# Designing a minibinder for a clostridial DUF3168 protein

The target is a DUF3168 domain-containing protein from Clostridia, possibly just one domain of it. The site spans several strands, an adjoining helix and nearby loops, and the 94-residue binder meets it mainly with two helices. All structures and binding outcomes here are computational estimates, and none has been measured.

Target: MFINNNVTCYYEEALKTKGFPYAVVSGINIIDLASGDLTSFYLDVWTDEKAAGATEQLEALCDELRESLHNATISVAGSFAAHIGFENQNSINESEFDLSHRRLSFAARIFYY

Starting binder: DEEEEELLEELREARRKIEEPPERAVAALRALRARAENGEDSEELRELITELKARLIKYFHKLIMITVMEVLLKRRRSSGSSDDDAFFLALKIQ

Folding the sequences together gives this model.
């Protein structure tokens, strides 16, 4: 878990945050395939809805995250390779909590060496 | 600058805290899958395979977290610097 007052990313749940933007990576499932595994995960990103330009900043951040991850390959030599594909993006309404929230959905294929 | 240096150190520390390199888990998983291919079929074997896969997927998610943190940090600083590339340690161990 990476924590500071201004930029944080958490695994599975955000325990505490004092700053924006912040994100949560959470696993969804694992499907065993003959040639490897298929796994899905969410990337949830929040910005402060009260801040000027919060929606534009959230959209730009999500575009950058999507572009950084879509078709990316993460390789760990002697271990595995993972190929990541973007699936969809959803806006989640949390205006009653003053939060701008997007959920990005990805799938990854894991190949074991 | 002081906040950026602190964030960089936190990311380096987080990478060090990823305790087990996945090579041992992959080797163990390969051995267990070979046993299954040779006809062994037991609940214990299936549970061990599932556990090793869960550990590897968790490690993969931690690598994703590091990528996300670098994007978030770079976006926060985007009006100034592009030095963040030296900072993304998980992708450099490919």
């Amino acid at each position: 878990m990476f924590i500071n007052n201004n930029v944080t990313c958490y695994y599975e749940e955000a325990l505490k945050t004092k700053g924006f933007p912040y994100a949560v990576v959470s696993g969804i499932n694992i499907i065993d395939l003959a040639s490897g595994d298929l796994t899905s995960f969410y990337l949830d990103v929040w910005t402060d809805e009260k801040a000027a330009g919060a929606t534009e900043q959230l959209e730009a951040l999500c575009d950058e995250l999507r572009e950084s991850l879509h078709n990316a390959t993460i390789s760990v030599a002697g271990s595995f390779a993972a190929h990541i594909g973007f699936e969809n993006q959803n806006s989640i309404n949390e205006s009653e909590f003053d939060l701008s929230h997007r959920r990005l959905s990805f799938a990854a294929r894991i190949f074991y060496y | 600058d002081e906040e950026e240096e602190e964030l960089l150190e936190e990311l380096r520390e987080a990478r060090r805290k990823i305790e087990e390199p996945p090579e041992r888990a992959v080797a163990a998983l390969r051995a267990l899958r070979a046993r299954a291919e040779n006809g062994e079929d037991s609940e214990e074997l299936r549970e061990l395979i599932t556990e090793l896969k869960a550990r590897l997927i968790k490690y993969f998610h931690k690598l994703i977290m590091i990528t996300v943190m670098e994007v978030l940090l770079k976006r926060r600083r985007s009006s100034g610097s592009s030095d963040d590339d030296a900072f993304f340690l998980a992708l450099k161990i490919q």

Each variant is made from, and compared with, the best design so far. Mutated residues always belong to the binder.

## Met65 to Arg, Arg75 to His

Q: Met65 lies against target Phe2, Cys9, Tyr10, Tyr11 and Val25. Arg75 touches target Ala60 and Leu61 and pairs with Glu64. What do Arg65 and His75 do?

A: Predicted binding is about unchanged, and neither is kept. The binder shifts, Arg65 retains only Cys9, and His75 lacks the salt bridge. A new contact between binder Lys92 and target Tyr10 may compensate.

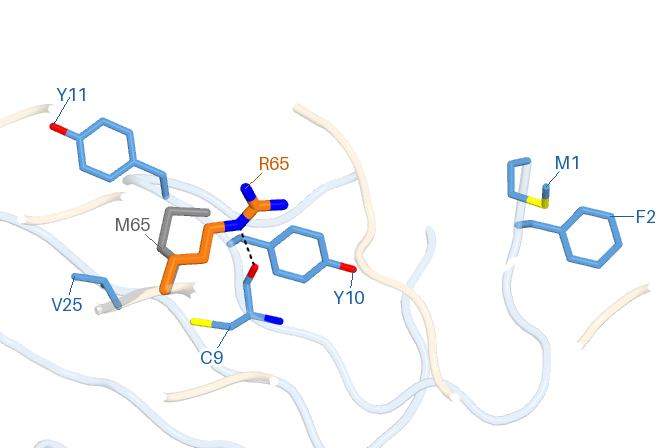
Met65 to Arg near target Cys9, Tyr10 and Tyr11, with the old side chain gray, the new one orange and target residues blue. The close-ups each come from a single predicted structure, whose polar contacts are dashed; the text counts only contacts that most of the models share.

## Val68 to Ile, Leu72 to Glu

Q: Val68 touches target Cys9, Leu43 and Leu65, while Leu72 touches Pro21 and Leu61. How do Ile68 and Glu72 fare?

A: They are expected to hurt badly and are discarded. No reliable complex emerges. A charge against nonpolar surface makes Glu72 the likelier cause, though Ile68 could also crowd its neighbors.

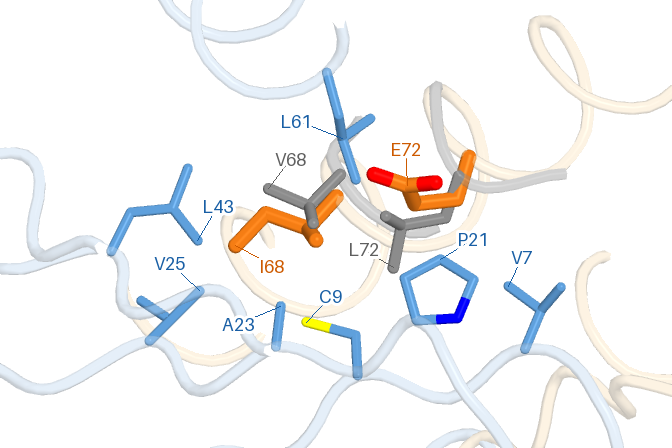
Leu72 to Glu and Val68 to Ile, overlaid on the earlier pose, near target Pro21, Leu43 and Leu61.

## Arg30 to Lys, Lys53 to Asn

Q: Arg30 rests on target Tyr113 and hydrogen-bonds to its backbone. Lys53 forms salt bridges with target Asp32 and Asp37. What follows from Lys30 and Asn53?

A: The pair is expected to hurt greatly and is dropped. The binder's placement becomes uncertain. Neutral Asn cannot form salt bridges, a plausible cause, but Lys30 may contribute.

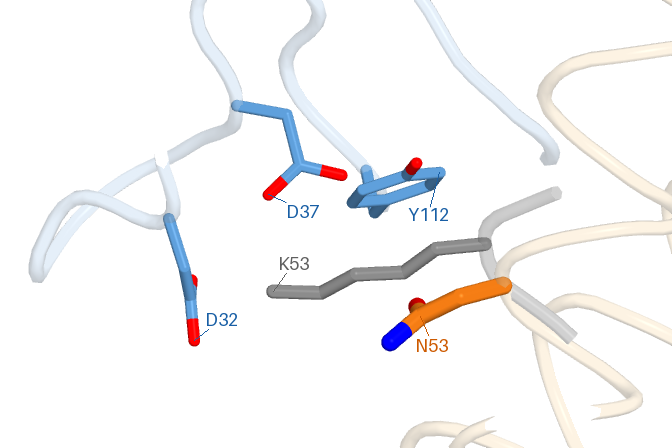
Lys53 to Asn beside target Asp32 and Asp37.

## Val68 to Asp, Leu73 to Phe

Q: Val68 sits among target Cys9, Leu43 and Leu65, whereas Leu73 has no consistent partner. What happens with Asp68 and Phe73?

A: This variant is expected to hurt severely and is set aside. It has no dependable docking position, probably because burying a carboxylate among hydrophobic residues is costly.

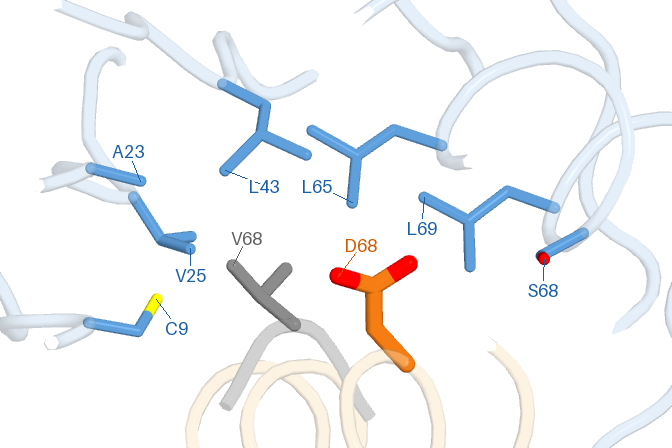
Val68 to Asp among target Cys9, Leu43 and Leu65.

## Glu23 to Leu, Leu63 to Phe, Ile64 to Lys

Q: Glu23 makes a backbone hydrogen bond with target Ser79, Leu63 grazes Ile74, Val76 and Phe80, and Ile64 contacts Val25 and Phe41. What do Leu23, Phe63 and Lys64 bring?

A: A large predicted loss rules them out. With no trustworthy structure the cause is unclear, but Lys64 would bring charge into a greasy patch.

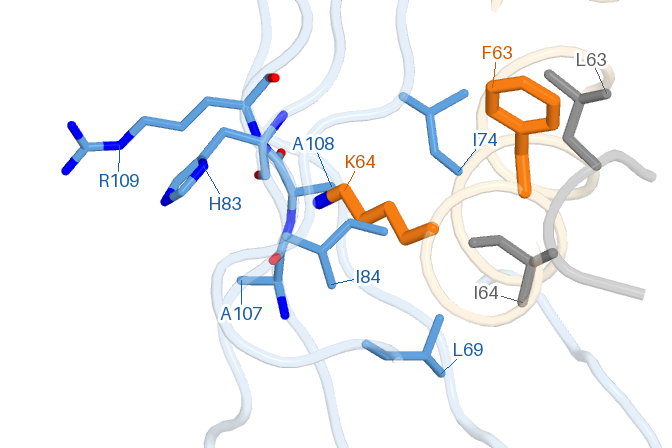
Ile64 to Lys and Leu63 to Phe, overlaid on the earlier pose, near target Leu69, Ile74 and Ile84.

## Ile57 to Ala, Val71 to Glu, Arg76 to Met

Q: Ile57 contacts target Ile30, Thr39 and Ile110, Val71 contacts Glu64 and Leu65, and Arg76 skims Asn6. How do Ala57, Glu71 and Met76 compare?

A: They are expected to hurt heavily and are rejected. The model finds no convincing fit. Glu71 could repel target Glu64, and Ala57 could leave a gap.

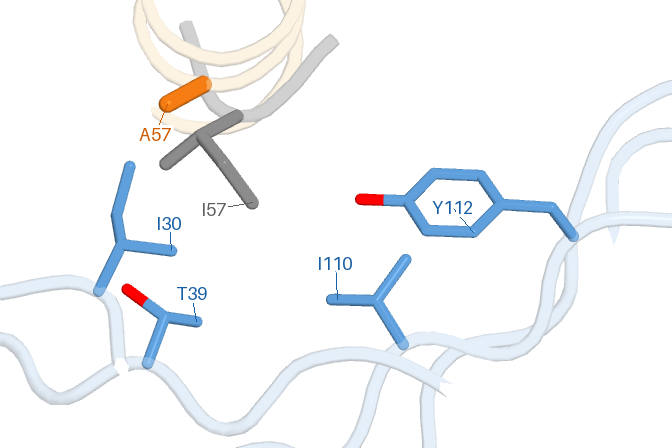
Ile57 to Ala, overlaid on the earlier pose, near target Ile30, Thr39 and Ile110.

## Ala14 to Glu, Ile93 to Phe

Q: Neither Ala14 nor Ile93 consistently touches the target. What comes of Glu14 and Phe93?

A: Little difference is expected, so the starting design stays. Although the binder shifts, Glu14 only brushes target Met1 and Phe93 finds no partner, suggesting both are peripheral.

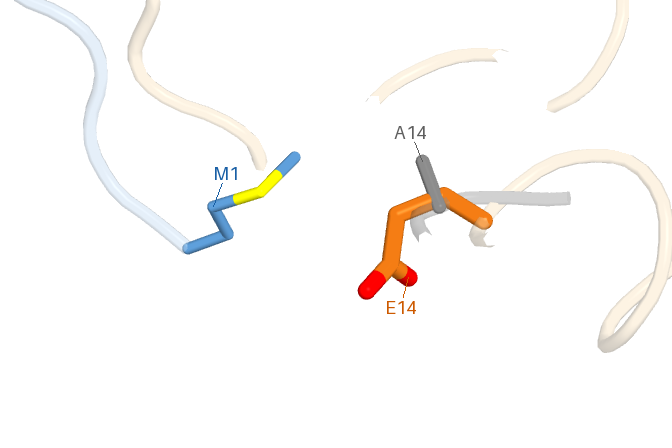
Ala14 to Glu near target Met1, with the old binder overlaid on the new pose.

## His61 to Leu

Q: His61 hydrogen-bonds to target Tyr11 and leans on both Tyr11 and Phe41. What does Leu do here?

A: It is expected to help, and this becomes the best design so far. Leu61 loses the hydrogen bond but keeps both aromatic neighbors and adds target Val25. This patch apparently rewards hydrophobic packing more than that polar bond.

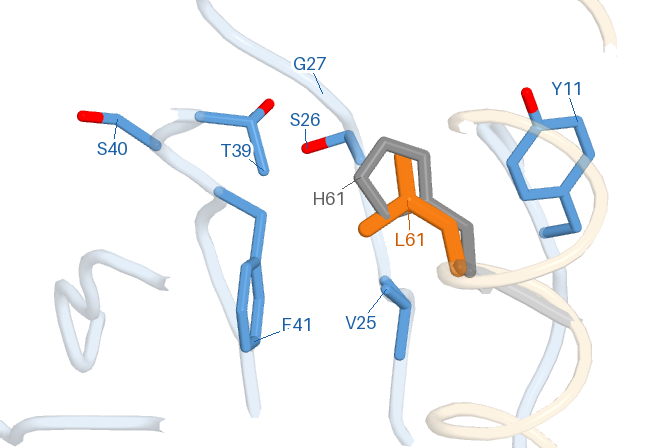
His61 to Leu beside target Tyr11, Val25 and Phe41.

## Lys53 to Leu

Q: Lys53 pairs with target Asp32 and Asp37. How does Leu fare in its place?

A: It is expected to hurt, so Lys stays. Both salt bridges vanish, the binder moves, and Leu53 only grazes target Ile30, Asp37 and Tyr112. This acidic spot seems to want a positive charge, consistent with the Asn53 variant.

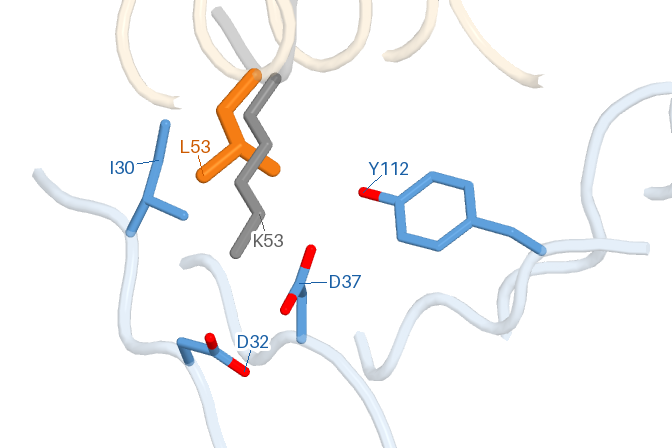
Lys53 to Leu near target Ile30, Asp32, Asp37 and Tyr112.

## Phe60 to His, Ile64 to Val

Q: Phe60 nestles among target Thr39, Phe41, Phe80, Ala82, Ile84, Ala108 and Ile110. Ile64 touches target Val25 and Phe41. What about His60 and Val64?

A: Together they are expected to hurt sharply and are not kept. No credible bound arrangement appears. Polar His may suit this hydrophobic pocket poorly, though Val64 also removes some bulk.

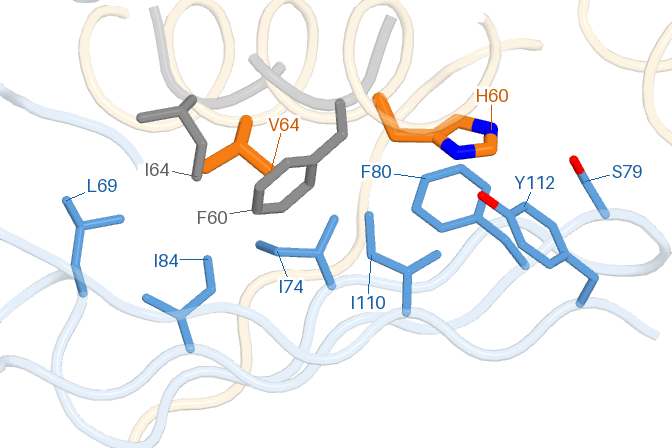
Phe60 to His and Ile64 to Val near target Phe80, Ile84 and Ile110.

## Arg30 to His, Arg75 to Phe

Q: Arg30 hydrogen-bonds to the backbone of target Tyr113. Arg75 touches target Leu61 and pairs with Glu64. What do two rings, His30 and Phe75, do?

A: They are expected to help, and both carry forward. His30 preserves the hydrogen bond and lies against target Tyr112 and Tyr113. Phe75 gives up the salt bridge and covers target Ala60 and Leu61. Added packing at either position could explain the gain.

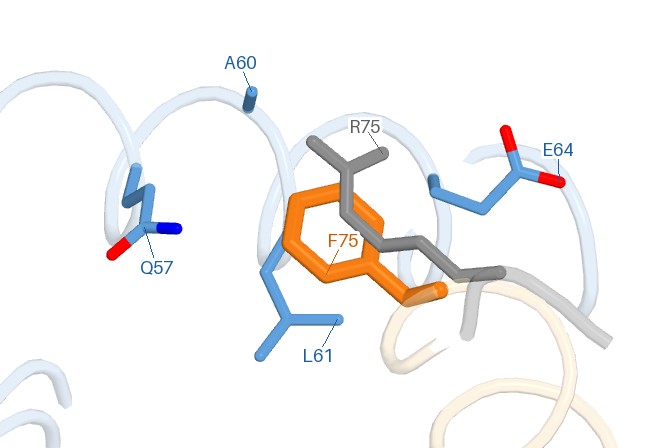
Arg75 to Phe beside target Gln57, Ala60, Leu61 and Glu64.

## Glu23 to Lys, Leu72 to Met

Q: Glu23 touches target Gly78 and makes a backbone hydrogen bond with Ser79. Leu72 now contacts target Val7 and Leu61. How do Lys23 and Met72 fare?

A: This pair is expected to help and is adopted. In a shifted pose, Met72 reaches target Pro21, Tyr22, Ala23 and Leu61. Lys23 makes only glancing contact, and binder Pro22 takes over the bond to Ser79. Flexible Met may fill its niche better, but its effect is not isolated.

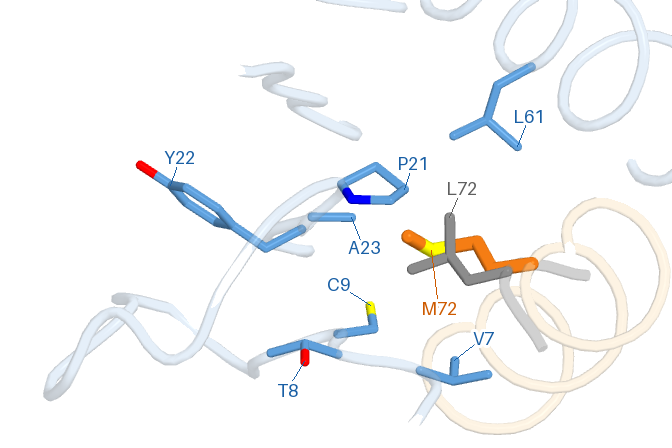
Leu72 to Met near target Pro21, Tyr22, Ala23 and Leu61.

## Leu56 to Ile, Ile64 to Val, Thr67 to Arg

Q: Leu56 touches target Phe80 and Tyr112, Ile64 touches Val25, Phe41, Ile74 and Ile84, and Thr67 skims Leu69 and Ile74. What follows from Ile56, Val64 and Arg67?

A: The trio is expected to help and joins the best design so far. The binder shifts, Ile56 keeps the same partners, and Val64 contacts target Val25, Phe41 and Leu69. Arg67 hydrogen-bonds to the backbone of target Ser68, one possible source of the gain. Since Val64 is tolerated here, His60 looks more responsible for the earlier loss.

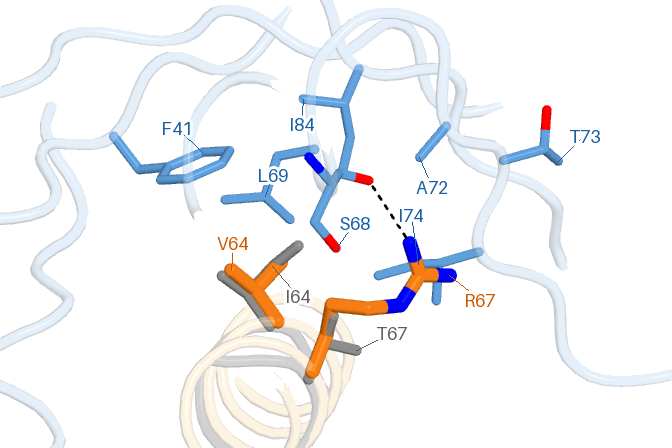
Ile64 to Val and Thr67 to Arg near target Phe41, Ser68 and Leu69.

## Glu10 to His, Glu19 to Ala, Phe87 to Ala

Q: Glu10 has no regular partner, Glu19 touches target Val76, and Phe87 touches target Pro21. What do His10, Ala19 and Ala87 do?

A: They are expected to hurt and are left behind. The pose moves and His10 meets target Thr8, but both alanines lose contact. Reduced packing may be responsible.

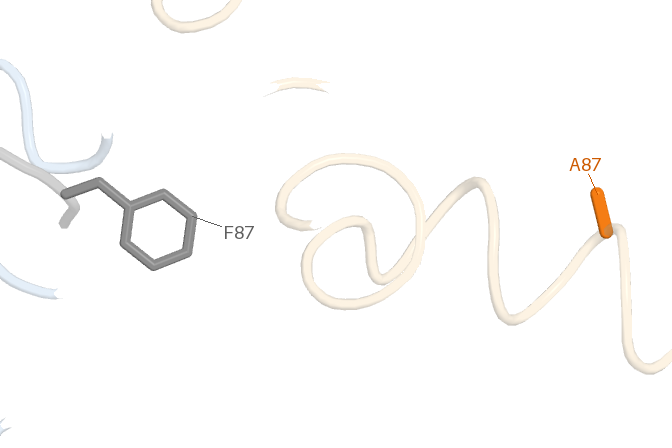
Phe87 to Ala, with the old binder overlaid on the new pose and no target residue near enough to draw.

## Glu19 to Ala, Met65 to Arg

Q: Glu19 rests on target Val76, and Met65 now only brushes target Val25. How do Ala19 and Arg65 compare?

A: This combination is expected to hurt and is not retained. Ala19 still touches Val76, while Arg65 contacts target Cys9, Tyr10 and Tyr11 and hydrogen-bonds to the Cys9 backbone. These contacts do not explain the loss. Ala19 appears in two weaker variants, which is suggestive but inconclusive.

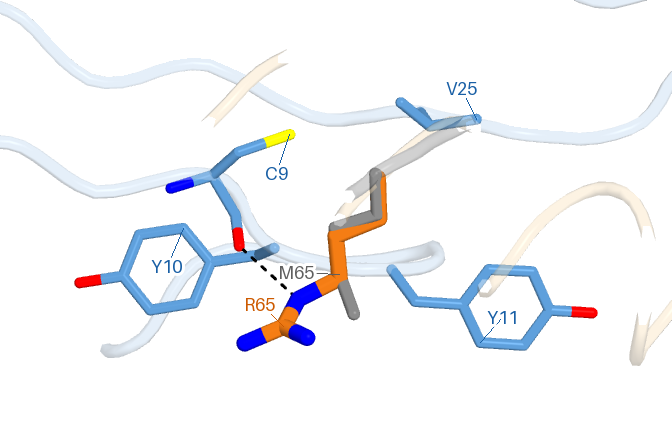
Met65 to Arg beside target Cys9, Tyr10, Tyr11 and Val25.

## Lys23 to Trp

Q: Lys23 now lies against target Val76. What does Trp do there?

A: Trp is expected to hurt, so Lys remains. It merely skims target Gly78 and Ser79, and binder Pro22 loses its hydrogen bond to Ser79. The bulky ring may disturb this edge of the interface.

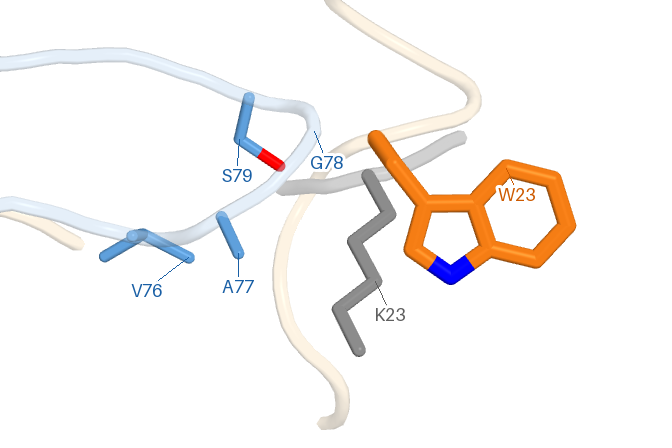
Lys23 to Trp near target Val76, Gly78 and Ser79.

## Leu7 to Phe, Phe60 to Met

Q: Leu7 has no steady partner, while Phe60 fills the pocket around target Phe41, Phe80 and Ile110. What happens with Phe7 and Met60?

A: Predicted binding holds about level, and neither is adopted. Phe7 grazes target Val7, and Met60 retains only target Phe80 and Ala82. So much lost contact at so little cost suggests that nonpolar character matters more here than a ring.

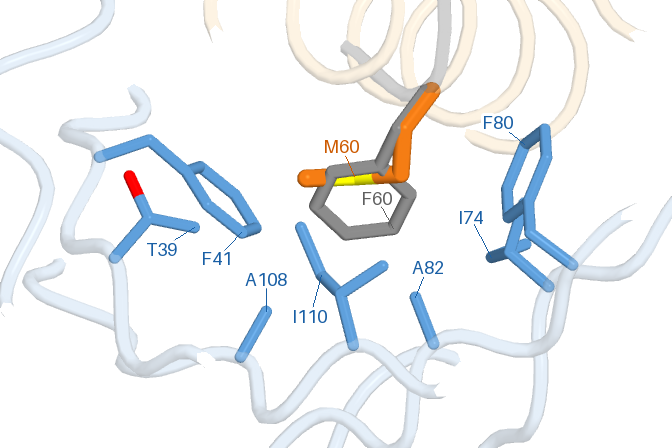
Phe60 to Met among target Phe41, Phe80, Ala82 and Ile110.

## Ile57 to Asn

Q: Ile57 contacts target Ile30, Thr39 and Ile110. How does Asn fare?

A: No real change is expected, and Ile stays. Asn57 keeps Ile30 and hydrogen-bonds to Thr39, which may offset losing Ile110.

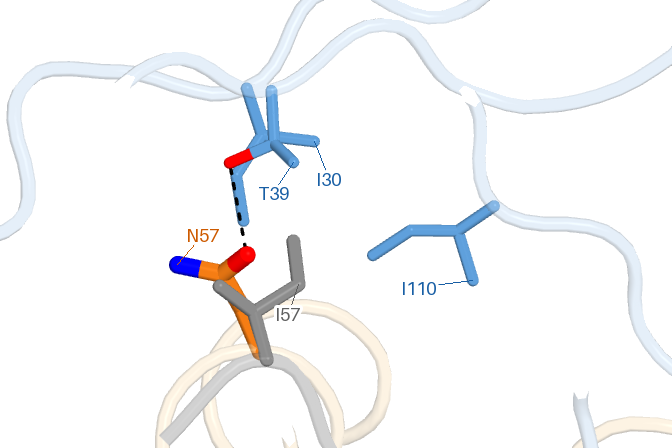
Ile57 to Asn beside target Ile30, Thr39 and Ile110.

## Phe87 to Ala

Q: Phe87, in a binder loop, touches target Pro21. What does Ala do on its own?

A: It is expected to be roughly neutral and is not kept. The Pro21 contact disappears but seems dispensable, pointing toward His10 or Ala19 in the earlier triple mutation.

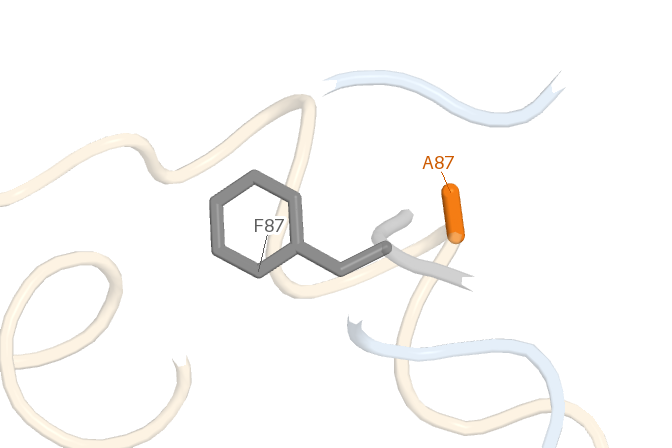
Phe87 to Ala, with the old binder overlaid on the new pose and no target residue within drawing range.

## The resulting design

The best design overall carries Lys23, His30, Ile56, Leu61, Val64, Arg67, Met72 and Phe75. It is predicted to bind far better than the start, with a confidently modelled interface.

Final binder: DEEEEELLEELREARRKIEEPPKRAVAALHALRARAENGEDSEELRELITELKARIIKYFLKLVMIRVMEVMLKFRRSSGSSDDDAFFLALKIQ

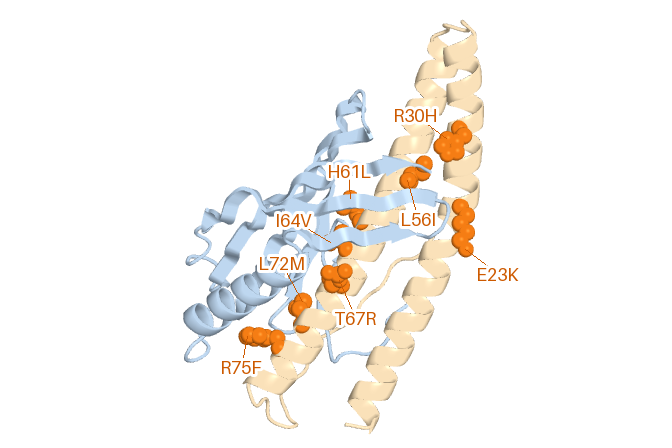
The final complex, with the target pale blue, the binder pale orange and side chains that differ from the start as orange spheres.

## What this target wants from a binder

The predictions favor a hydrophobic face along the binder's second helix: Phe or Met at 60 near target Phe80, Leu at 61 and Val or Ile at 64 against target Val25 and Phe41, and Val at 68 against target Leu43 and Leu65. Met72 and Phe75 extend this face over target Leu61, although each arrived with another mutation. Position 57 accepts Ile or a hydrogen-bonding Asn.

Around that core, the predictions favor Lys53 facing target Asp32 and Asp37. His30 and Arg67, which hydrogen-bond to the target backbone, both belong to improved variants.

They disfavor removing the charge at 53 or placing Trp at 23. With less certainty, because these came in combinations, they also argue against Ala at 19, His at 60, and charged side chains at 64, 68, 71 or 72.